# Designing a minibinder against a MarR-type protein

The target is an HTH marR-type domain-containing protein from unclassified Candidatus Tectomicrobia.

Target sequence: MVEGQDALGMRLKRALDRLADRRRPADRDAVCCRGLTYSQWALLRTLCEEGGGAGLPMGALAARLGLTPSGATRCADPLVERGLIERRLRPGDRRVCCLIPTPEGLSLGHEITAECAAGDRALLERLPAGEREAAVRAVERLAQEAETLFLPLDPCCLPDYQEEK

Starting binder: MSKYEKENQKGYNEAREFLYKLYPDNKDKIDEALEEKKKEIEGMTDPEEIEWQHYQAIINFYQAYARGEV

The two are predicted to dock like this:
């Protein structure tokens, strides 16, 4: 038993929760001002940042988002209608339909991310200049490790339509 | 300039213009990526594949930037 590490784990959990509580409303504003629900933004961001060059089939996208295939379709359809993503047949296998972002979708994704990053930049400026790089590196390292530790294995634990109005 | 060279130059210029708009502080890295793509597709004659390759260069750069690699 390493009780000191348990206390550190609790401090980390509380700090992450407090950060999320302050950042989430600001992020939601950036998304909603651009006419997206949070679920639609999550889908667009996933394709823009993690979809690979050929995009993702609907089923893979649904799995990454913790949605049913029909739920992912309902989320994706407005994005297709707006020209932010499109359905394409996969090169080399014309029977597989993938979703890819359009240039407009990439531009919108970039705009939303940049607006959210402005808030994060302001937060960093409240830290002493000598501490900023170390703080960013620590968070980046945790995010990198979390990619394999917290992979979604149970769909009931992932968001599904909960932030749509 | 041959029709294939014109198609490649058009795709190159359009990808560069798009990436410069999104990442104006990374022009040297953008040029590097697009020159590598130009060499990869040298001699390609299919206009649809040429367009797809330049779009792939755009997406690859966007995702490398999101990962902090550029």
């Amino acid at each position: 038993m390493v009780e000191g590490q348990d206390a550190l784990g609790m401090r980390l959990k509380r700090a992450l929760d407090r950060l999320a509580d302050r950042r989430r409303p600001a992020d939601r504003d950036a998304v909603c001002c651009r006419g997206l629900t949070y679920s639609q933004w999550a889908l667009l961001r996933t394709l823009c940042e993690e979809g690979g060059g050929a995009g993702l089939p609907m089923g893979a996208l649904a799995a990454r988002l913790g949605l049913t295939p029909s739920g992912a379709t309902r989320c994706a359809d407005p994005l297709v209608e707006r020209g932010l993503i499109e359905r394409r047949l996969r090169p080399g296998d014309r029977r597989v339909c993938c979703l890819i972002p359009t240039p407009e979708g990439l531009s919108l994704g970039h705009e939303i991310t940049a607006e959210c990053a402005a808030g994060d930049r302001a937060l960093l400026e409240r830290l002493p200049a000598g501490e900023r790089e170390a703080a960013v590196r620590a968070v980046e390292r945790l995010a990198q490790e979390a990619e394999t530790l917290f992979l979604p294995l149970d769909p009931c634990c992932l968001p599904d339509y909960q932030e749509e109005k | 300039m041959s029709k294939y060279e014109k198609e490649n130059q058009k795709g190159y210029n359009e990808a560069r213009e798009f990436l410069y708009k999104l990442y104006p502080d990374n022009k040297d890295k953008i040029d590097e990526a697009l020159e590598e793509k130009k060499k990869e597709i040298e001699g390609m004659t299919d206009p649809e594949e040429i367009e797809w390759q330049h779009y792939q260069a755009i997406i690859n750069f966007y995702q490398a930037y999101a990962r902090g690699e550029v």

Every structure and binding effect described here is computed, and nothing has been measured.

## The binder's aromatic face and Gln63

What happens with Y23H+Y55F? The binder's Tyr23 rests against the target's His110, while Tyr55 lies on the target's Pro103 and hydrogen-bonds to the backbone of Pro101. The pair is predicted to diminish binding, and the variant cannot be placed reliably on the target. Phenylalanine has no side-chain hydrogen-bond donor, which may matter, though either mutation could be responsible. The starting design remains the template, the best design so far on which each variant is built.

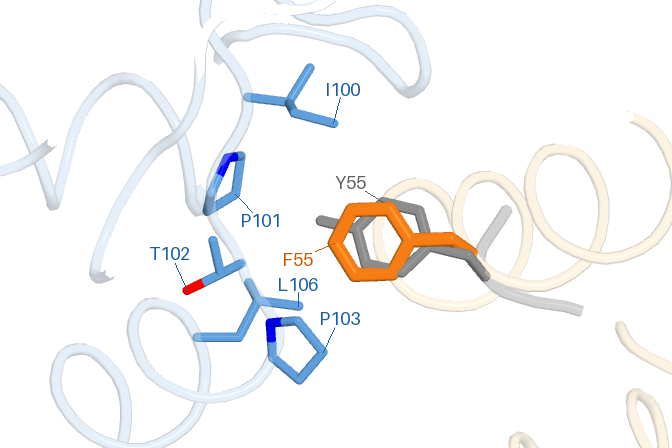
Y55F beside the target's Pro101 and Pro103, with the old side chain in gray, the new one in orange and target residues in blue. These views use one predicted model apiece and draw its polar contacts as dashes; some don't hold up in repeat predictions, and the text doesn't count them.

How does F18G+I59L fare? The binder's Phe18 covers the target's Pro103 and Leu106, and Ile59 meets the target's Pro101. Predicted binding diminishes sharply, with no trustworthy pose to inspect. Glycine removes a hydrophobic side chain and tends to loosen helices, while leucine branches differently from isoleucine, so both are plausible causes.

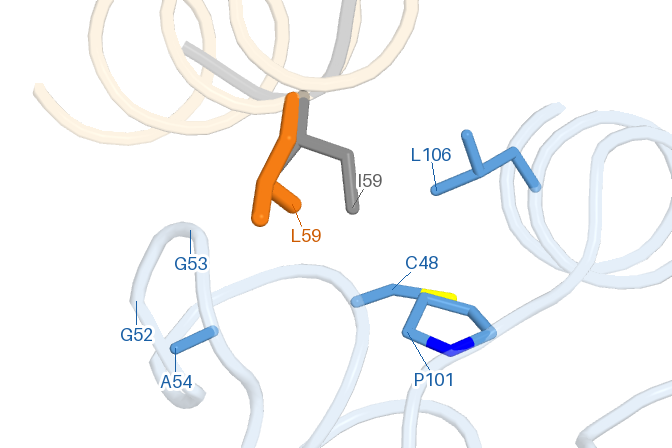
I59L, laid onto the earlier design's pose, near the target's Gly53 and Pro101.

What about Q63Y alone? The binder's Gln63 hydrogen-bonds to the backbone of the target's Cys48 and touches its Glu49 and Gly52. This mutation is predicted to diminish binding greatly, leaving the complex uncertain. A rigid aromatic ring probably cannot stand in for a slender amide fitted against the target's backbone.

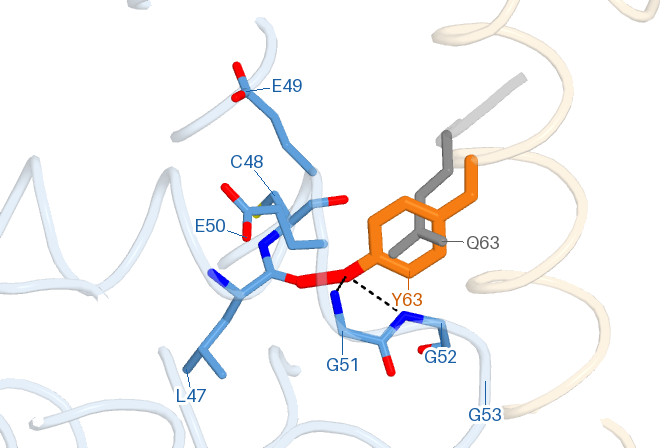
Q63Y beside the target's stretch from Leu47 to Gly53.

What does W52F+Y55H+Y62A+A66R do? On the binder, Trp52 spans the target's Ala54, Arg88, Pro91 and Ile100, and Tyr55 bonds to Pro101. Tyr62 lies against the target's Cys48 and Leu106 and bonds to the His110 backbone, while Ala66 touches the target's Glu49. Together the mutations are predicted to diminish binding severely, and no dependable pose emerges. Shrinking Trp52 and Tyr62 could sacrifice much buried surface, but no single mutation can be blamed.

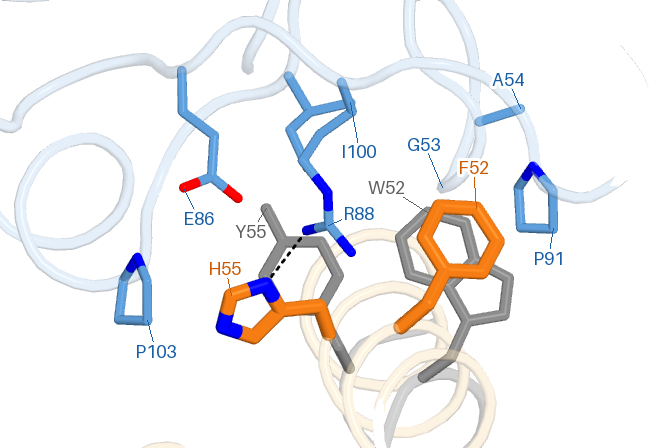
Y55H and W52F near the target's Arg88, Pro91, Ile100 and Pro103.

And Y55H by itself, replacing the tyrosine that contacts the target's Pro101 and Pro103? This variant is predicted to boost binding and becomes the template. His55 keeps both contacts, including the backbone hydrogen bond, and adds the target's Ile100 and Thr102. Elsewhere, the binder's Glu51 forms a salt bridge with Arg88, Trp52 reaches Arg90, and Ile59 meets Gly53. A smaller ring that can still donate a hydrogen bond seems to let the helix settle more snugly.

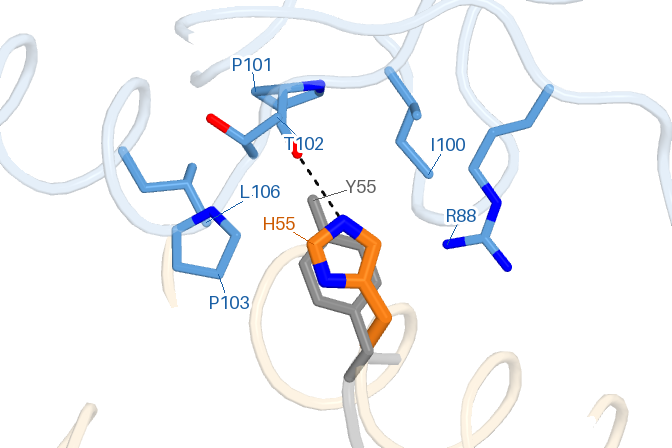
Y55H alongside the target's Ile100, Pro101, Thr102 and Pro103.

## Around the target's Gly53, Arg88 and His110

Where does M44V+Q56V+I58M+N60E lead? The binder's Met44 has no lasting target contact, and Ile58 only grazes the target's Leu106. Gln56 rests on the target's Gly53, and Asn60 hydrogen-bonds to that glycine's backbone. The set is predicted to boost binding, so all four mutations enter the template. Val56 stays on Gly53, Glu60 and Met58 merely brush Gly53 and Pro103 respectively, and Val44 remains out of contact. The binder's Gln63 also loses a contact with the target's Glu50. These contacts do not explain the gain.

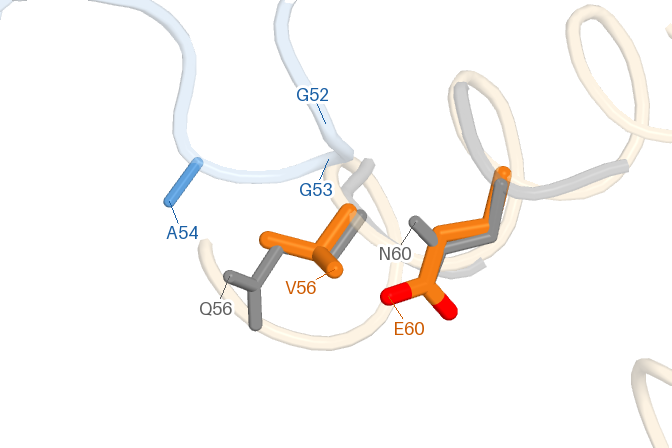
Q56V and N60E next to the target's Gly52, Gly53 and Ala54.

What follows from E51D+H55N? The binder's Glu51 pairs with the target's Arg88, and His55 bonds to Pro101 while touching Thr102 and Pro103. The prediction is diminished binding. Asp51 no longer holds the salt bridge, and Asn55 only skims the target, without the hydrogen bond. The binder's Glu48 also lets go of Pro91, and Trp52 of Ile100. Both replacements are smaller, and asparagine in particular may be unable to fill the space a ring occupies.

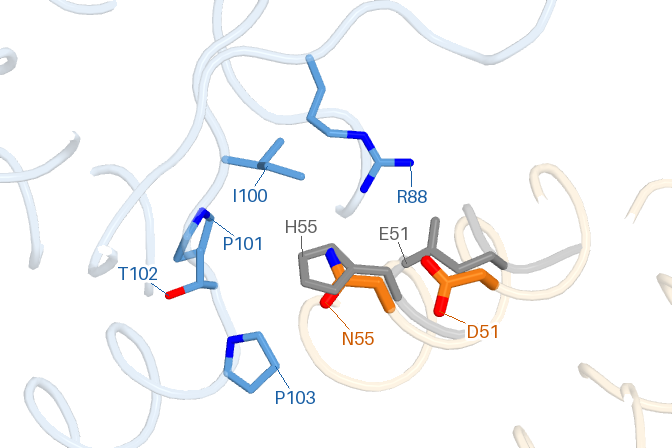
H55N and E51D near the target's Arg88 and its Ile100 to Pro103 stretch.

How does E49D+E51Q compare? The binder's Glu49 lightly touches the target's Pro91, and Glu51 again starts out paired with Arg88. Predicted binding is essentially unchanged, and the template stays. Neither new residue keeps a stable contact. The binder's Glu48 loses Pro91 and Trp52 loses Arg90, while Gln63 gains packing and a backbone hydrogen bond at the target's Glu50. The salt bridge thus looks dispensable, which points to H55N as the likelier problem in the previous variant.

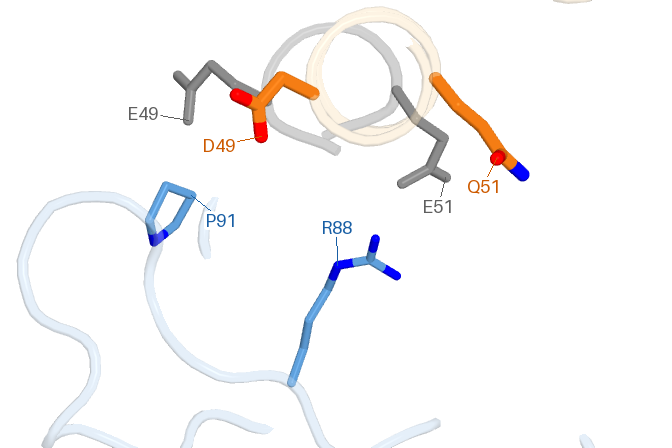
E51Q and E49D near the target's Arg88 and Pro91.

What is the effect of L22M+D46L? The binder's Leu22 leans on the target's His110, and Asp46, in a loop, just brushes Pro91. These mutations are predicted to diminish binding. Met22 spreads across the target's Leu106, Ser107 and His110, and Tyr62 gains a bond to the Gly109 backbone. However, Leu46 has no regular partner, Trp52 loses Arg90, and Gln63 loses a backbone bond to Leu47. Wider contact at one spot may have disturbed the fit elsewhere, or the binder's loop may prefer aspartate.

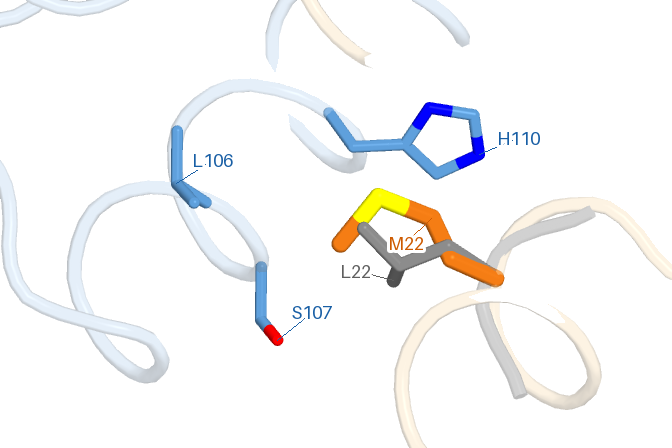
L22M facing the target's Leu106, Ser107 and His110.

Does V56S, at the binder valine that sits on the target's Gly53, make a difference? It is predicted to leave binding about level and is not kept. Ser56 holds that contact and adds a hydrogen bond to the glycine's backbone. The binder's Glu60 moves onto Gly53 too, while Trp52 loses Ile100. The new bond may simply replace one with water, or be offset by the lost packing.

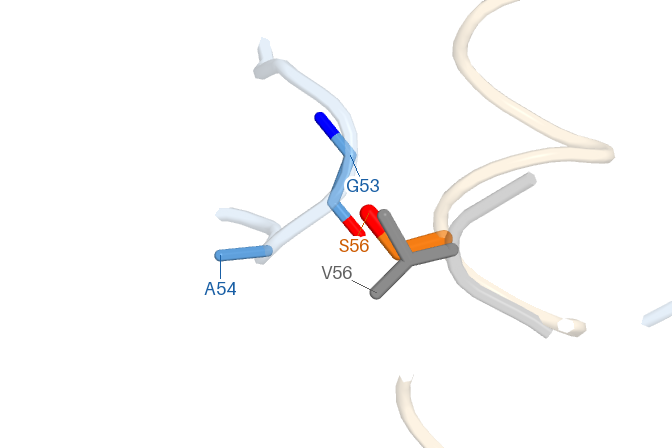
V56S beside the target's Gly53 and Ala54.

What comes of L22Q+E51V+M58F+E60V? The binder's Leu22 contacts the target's His110 and Glu51 pairs with Arg88, while Met58 and Glu60 make glancing contact with Pro103 and Gly53. A steep drop in binding is predicted, with no credible arrangement of the complex. Glutamine makes a hydrophobic contact polar, phenylalanine adds bulk, and valines are poor helix formers, but their effects cannot be separated.

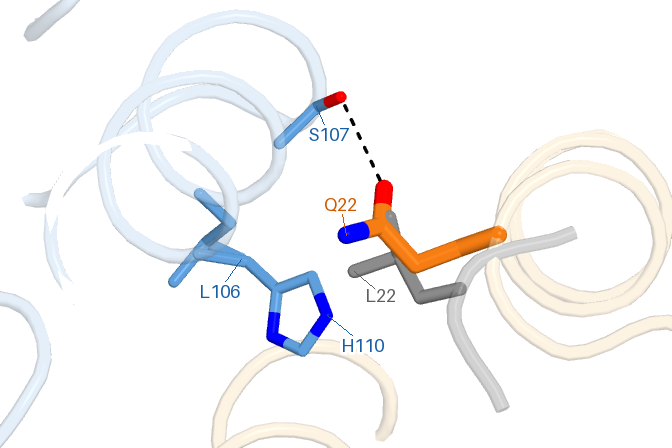
L22Q near the target's Leu106, Ser107 and His110.

## The hydrophobic patch and the outer edges

How about F18V+I59V? The binder's Phe18 sits against the target's Pro103 and Leu106, and Ile59 against Gly53 and Pro101. This pair is predicted to boost binding and joins the template. Val18 keeps Pro103 but gives up Leu106, and Val59 retains both its partners. Unlike the earlier glycine and leucine, valine leaves a hydrophobic group at 18 and preserves branching next to the backbone at 59. Less bulk may allow a closer fit, though neither mutation is tested alone.

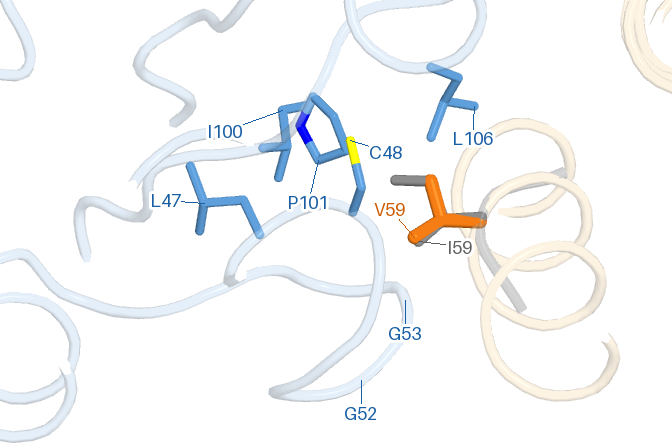
I59V among the target's Cys48, Gly53, Pro101 and Leu106.

What does A66R do on its own, where the binder's alanine touches the target's Glu49? It is predicted to diminish binding. Arg66 does form a salt bridge with that glutamate and reaches the target's Thr113, and the binder's Glu60 gains contact with Gly53. But Leu22 loses its backbone hydrogen bond to the target's His110. Accommodating the long side chain may shift the binder at a cost the salt bridge cannot repay.

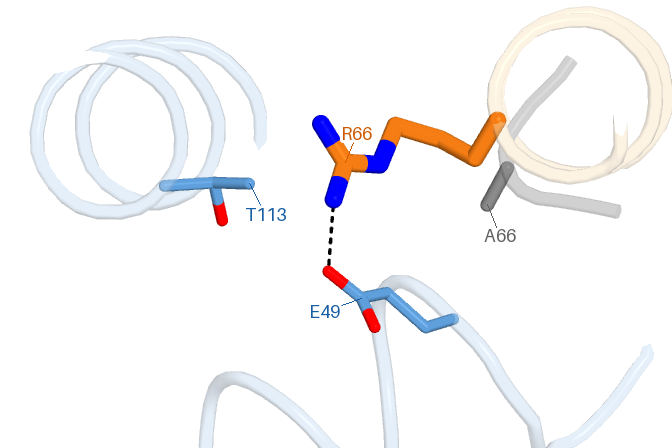
A66R with the target's Glu49 and Thr113.

Does E42A matter, given that this binder loop glutamate has no persistent target contact? Predicted binding holds roughly steady. Ala42 also stays clear of the target, so the charge here probably contributes little, and the template keeps its glutamate.

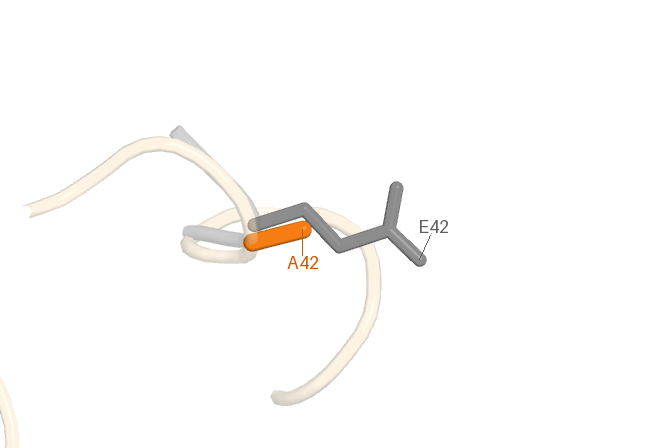
E42A, with no target residue close enough to be drawn.

And Y20L, at a tyrosine in the binder's first helix that likewise lacks a regular target partner? No appreciable change in binding is predicted, and the mutation is not carried forward. Leu20 gains no contact and presumably supports the helix about as well.

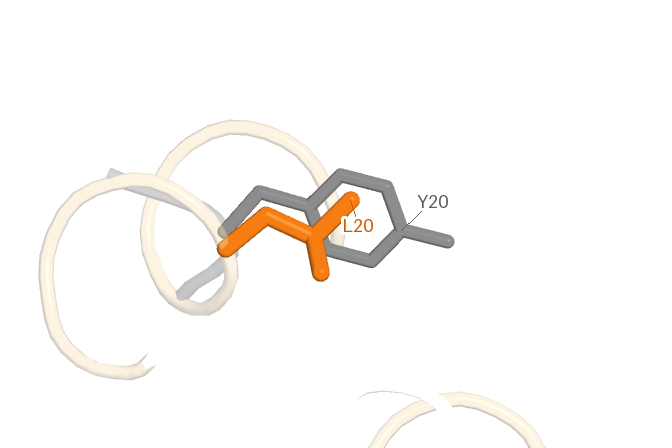
Y20L, with no target residue near enough to show.

What results from E48R+M58Q+Y62W+Q63M? In the template, the binder's Glu48 touches the target's Pro91 and pairs with Arg94, and Met58 rests on Leu106. Tyr62 contacts the target's Cys48, Leu106 and His110, bonding to the backbone at Leu106 and His110. Gln63 bonds to the target's backbone at Leu47, Cys48, Glu50 and Gly52. This variant is predicted to diminish binding drastically.

Arg48 now brings a positive charge close to the target's Arg94, and Gln58 loses contact. Trp62 shifts toward the target's Thr102 and Pro103, and Met63 toward Pro101 and Leu106, both without their hydrogen bonds. Trp52 picks up the target's Cys98, while Leu22 and Tyr23 leave His110. Lost backbone bonds and charge repulsion probably combine to displace the binder.

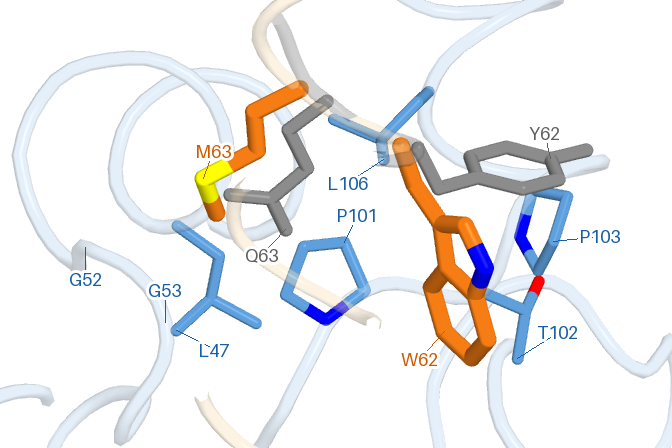
Q63M and Y62W, with the old binder laid onto the new pose, near the target's Gly52, Pro101, Pro103 and Leu106.

## What this target wants from a binder

The best design overall carries F18V+M44V+Y55H+Q56V+I58M+I59V+N60E. It is predicted to bind far better than the starting design, with a confidently modelled interface.

Final binder: MSKYEKENQKGYNEAREVLYKLYPDNKDKIDEALEEKKKEIEGVTDPEEIEWQHHVAMVEFYQAYARGEV

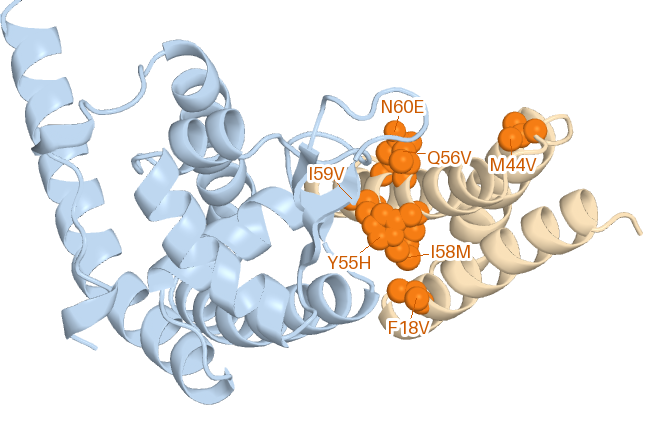
The whole final complex, with the target in pale blue, the binder in pale orange and side chains that differ from the start as orange spheres.

The predictions favor a binder whose third helix reaches the target's backbone with well-fitted polar groups. Gln63 supplies an amide to the Leu47 to Gly52 stretch, and His55 offers a compact, hydrogen-bonding ring to Pro101. These positions have the most direct evidence from single mutations. The binder's Trp52 and Tyr62 provide broad aromatic contact, over the Arg88 to Pro91 region and Ile100 for the former and Cys48, Leu106 and His110 for the latter, although both were changed only in combinations.

Around them, the predictions favor modest hydrophobic residues on the binder: valine at 18 and 59, leucine at 22 against the target's His110, and alanine at 66. Position 56 accepts valine or serine, while 20 and 42 tolerate the substitutions tried. The binder's Glu48 suits the target's Arg94, but the Glu51 salt bridge appears optional.

The predictions argue against tyrosine at binder position 63 and arginine at 66. Less directly, they discourage glycine at 18, phenylalanine or asparagine at 55, and positive charge facing the target's Arg94. An added hydrogen bond or salt bridge does not by itself improve predicted binding, and preserving the existing fit appears to matter more.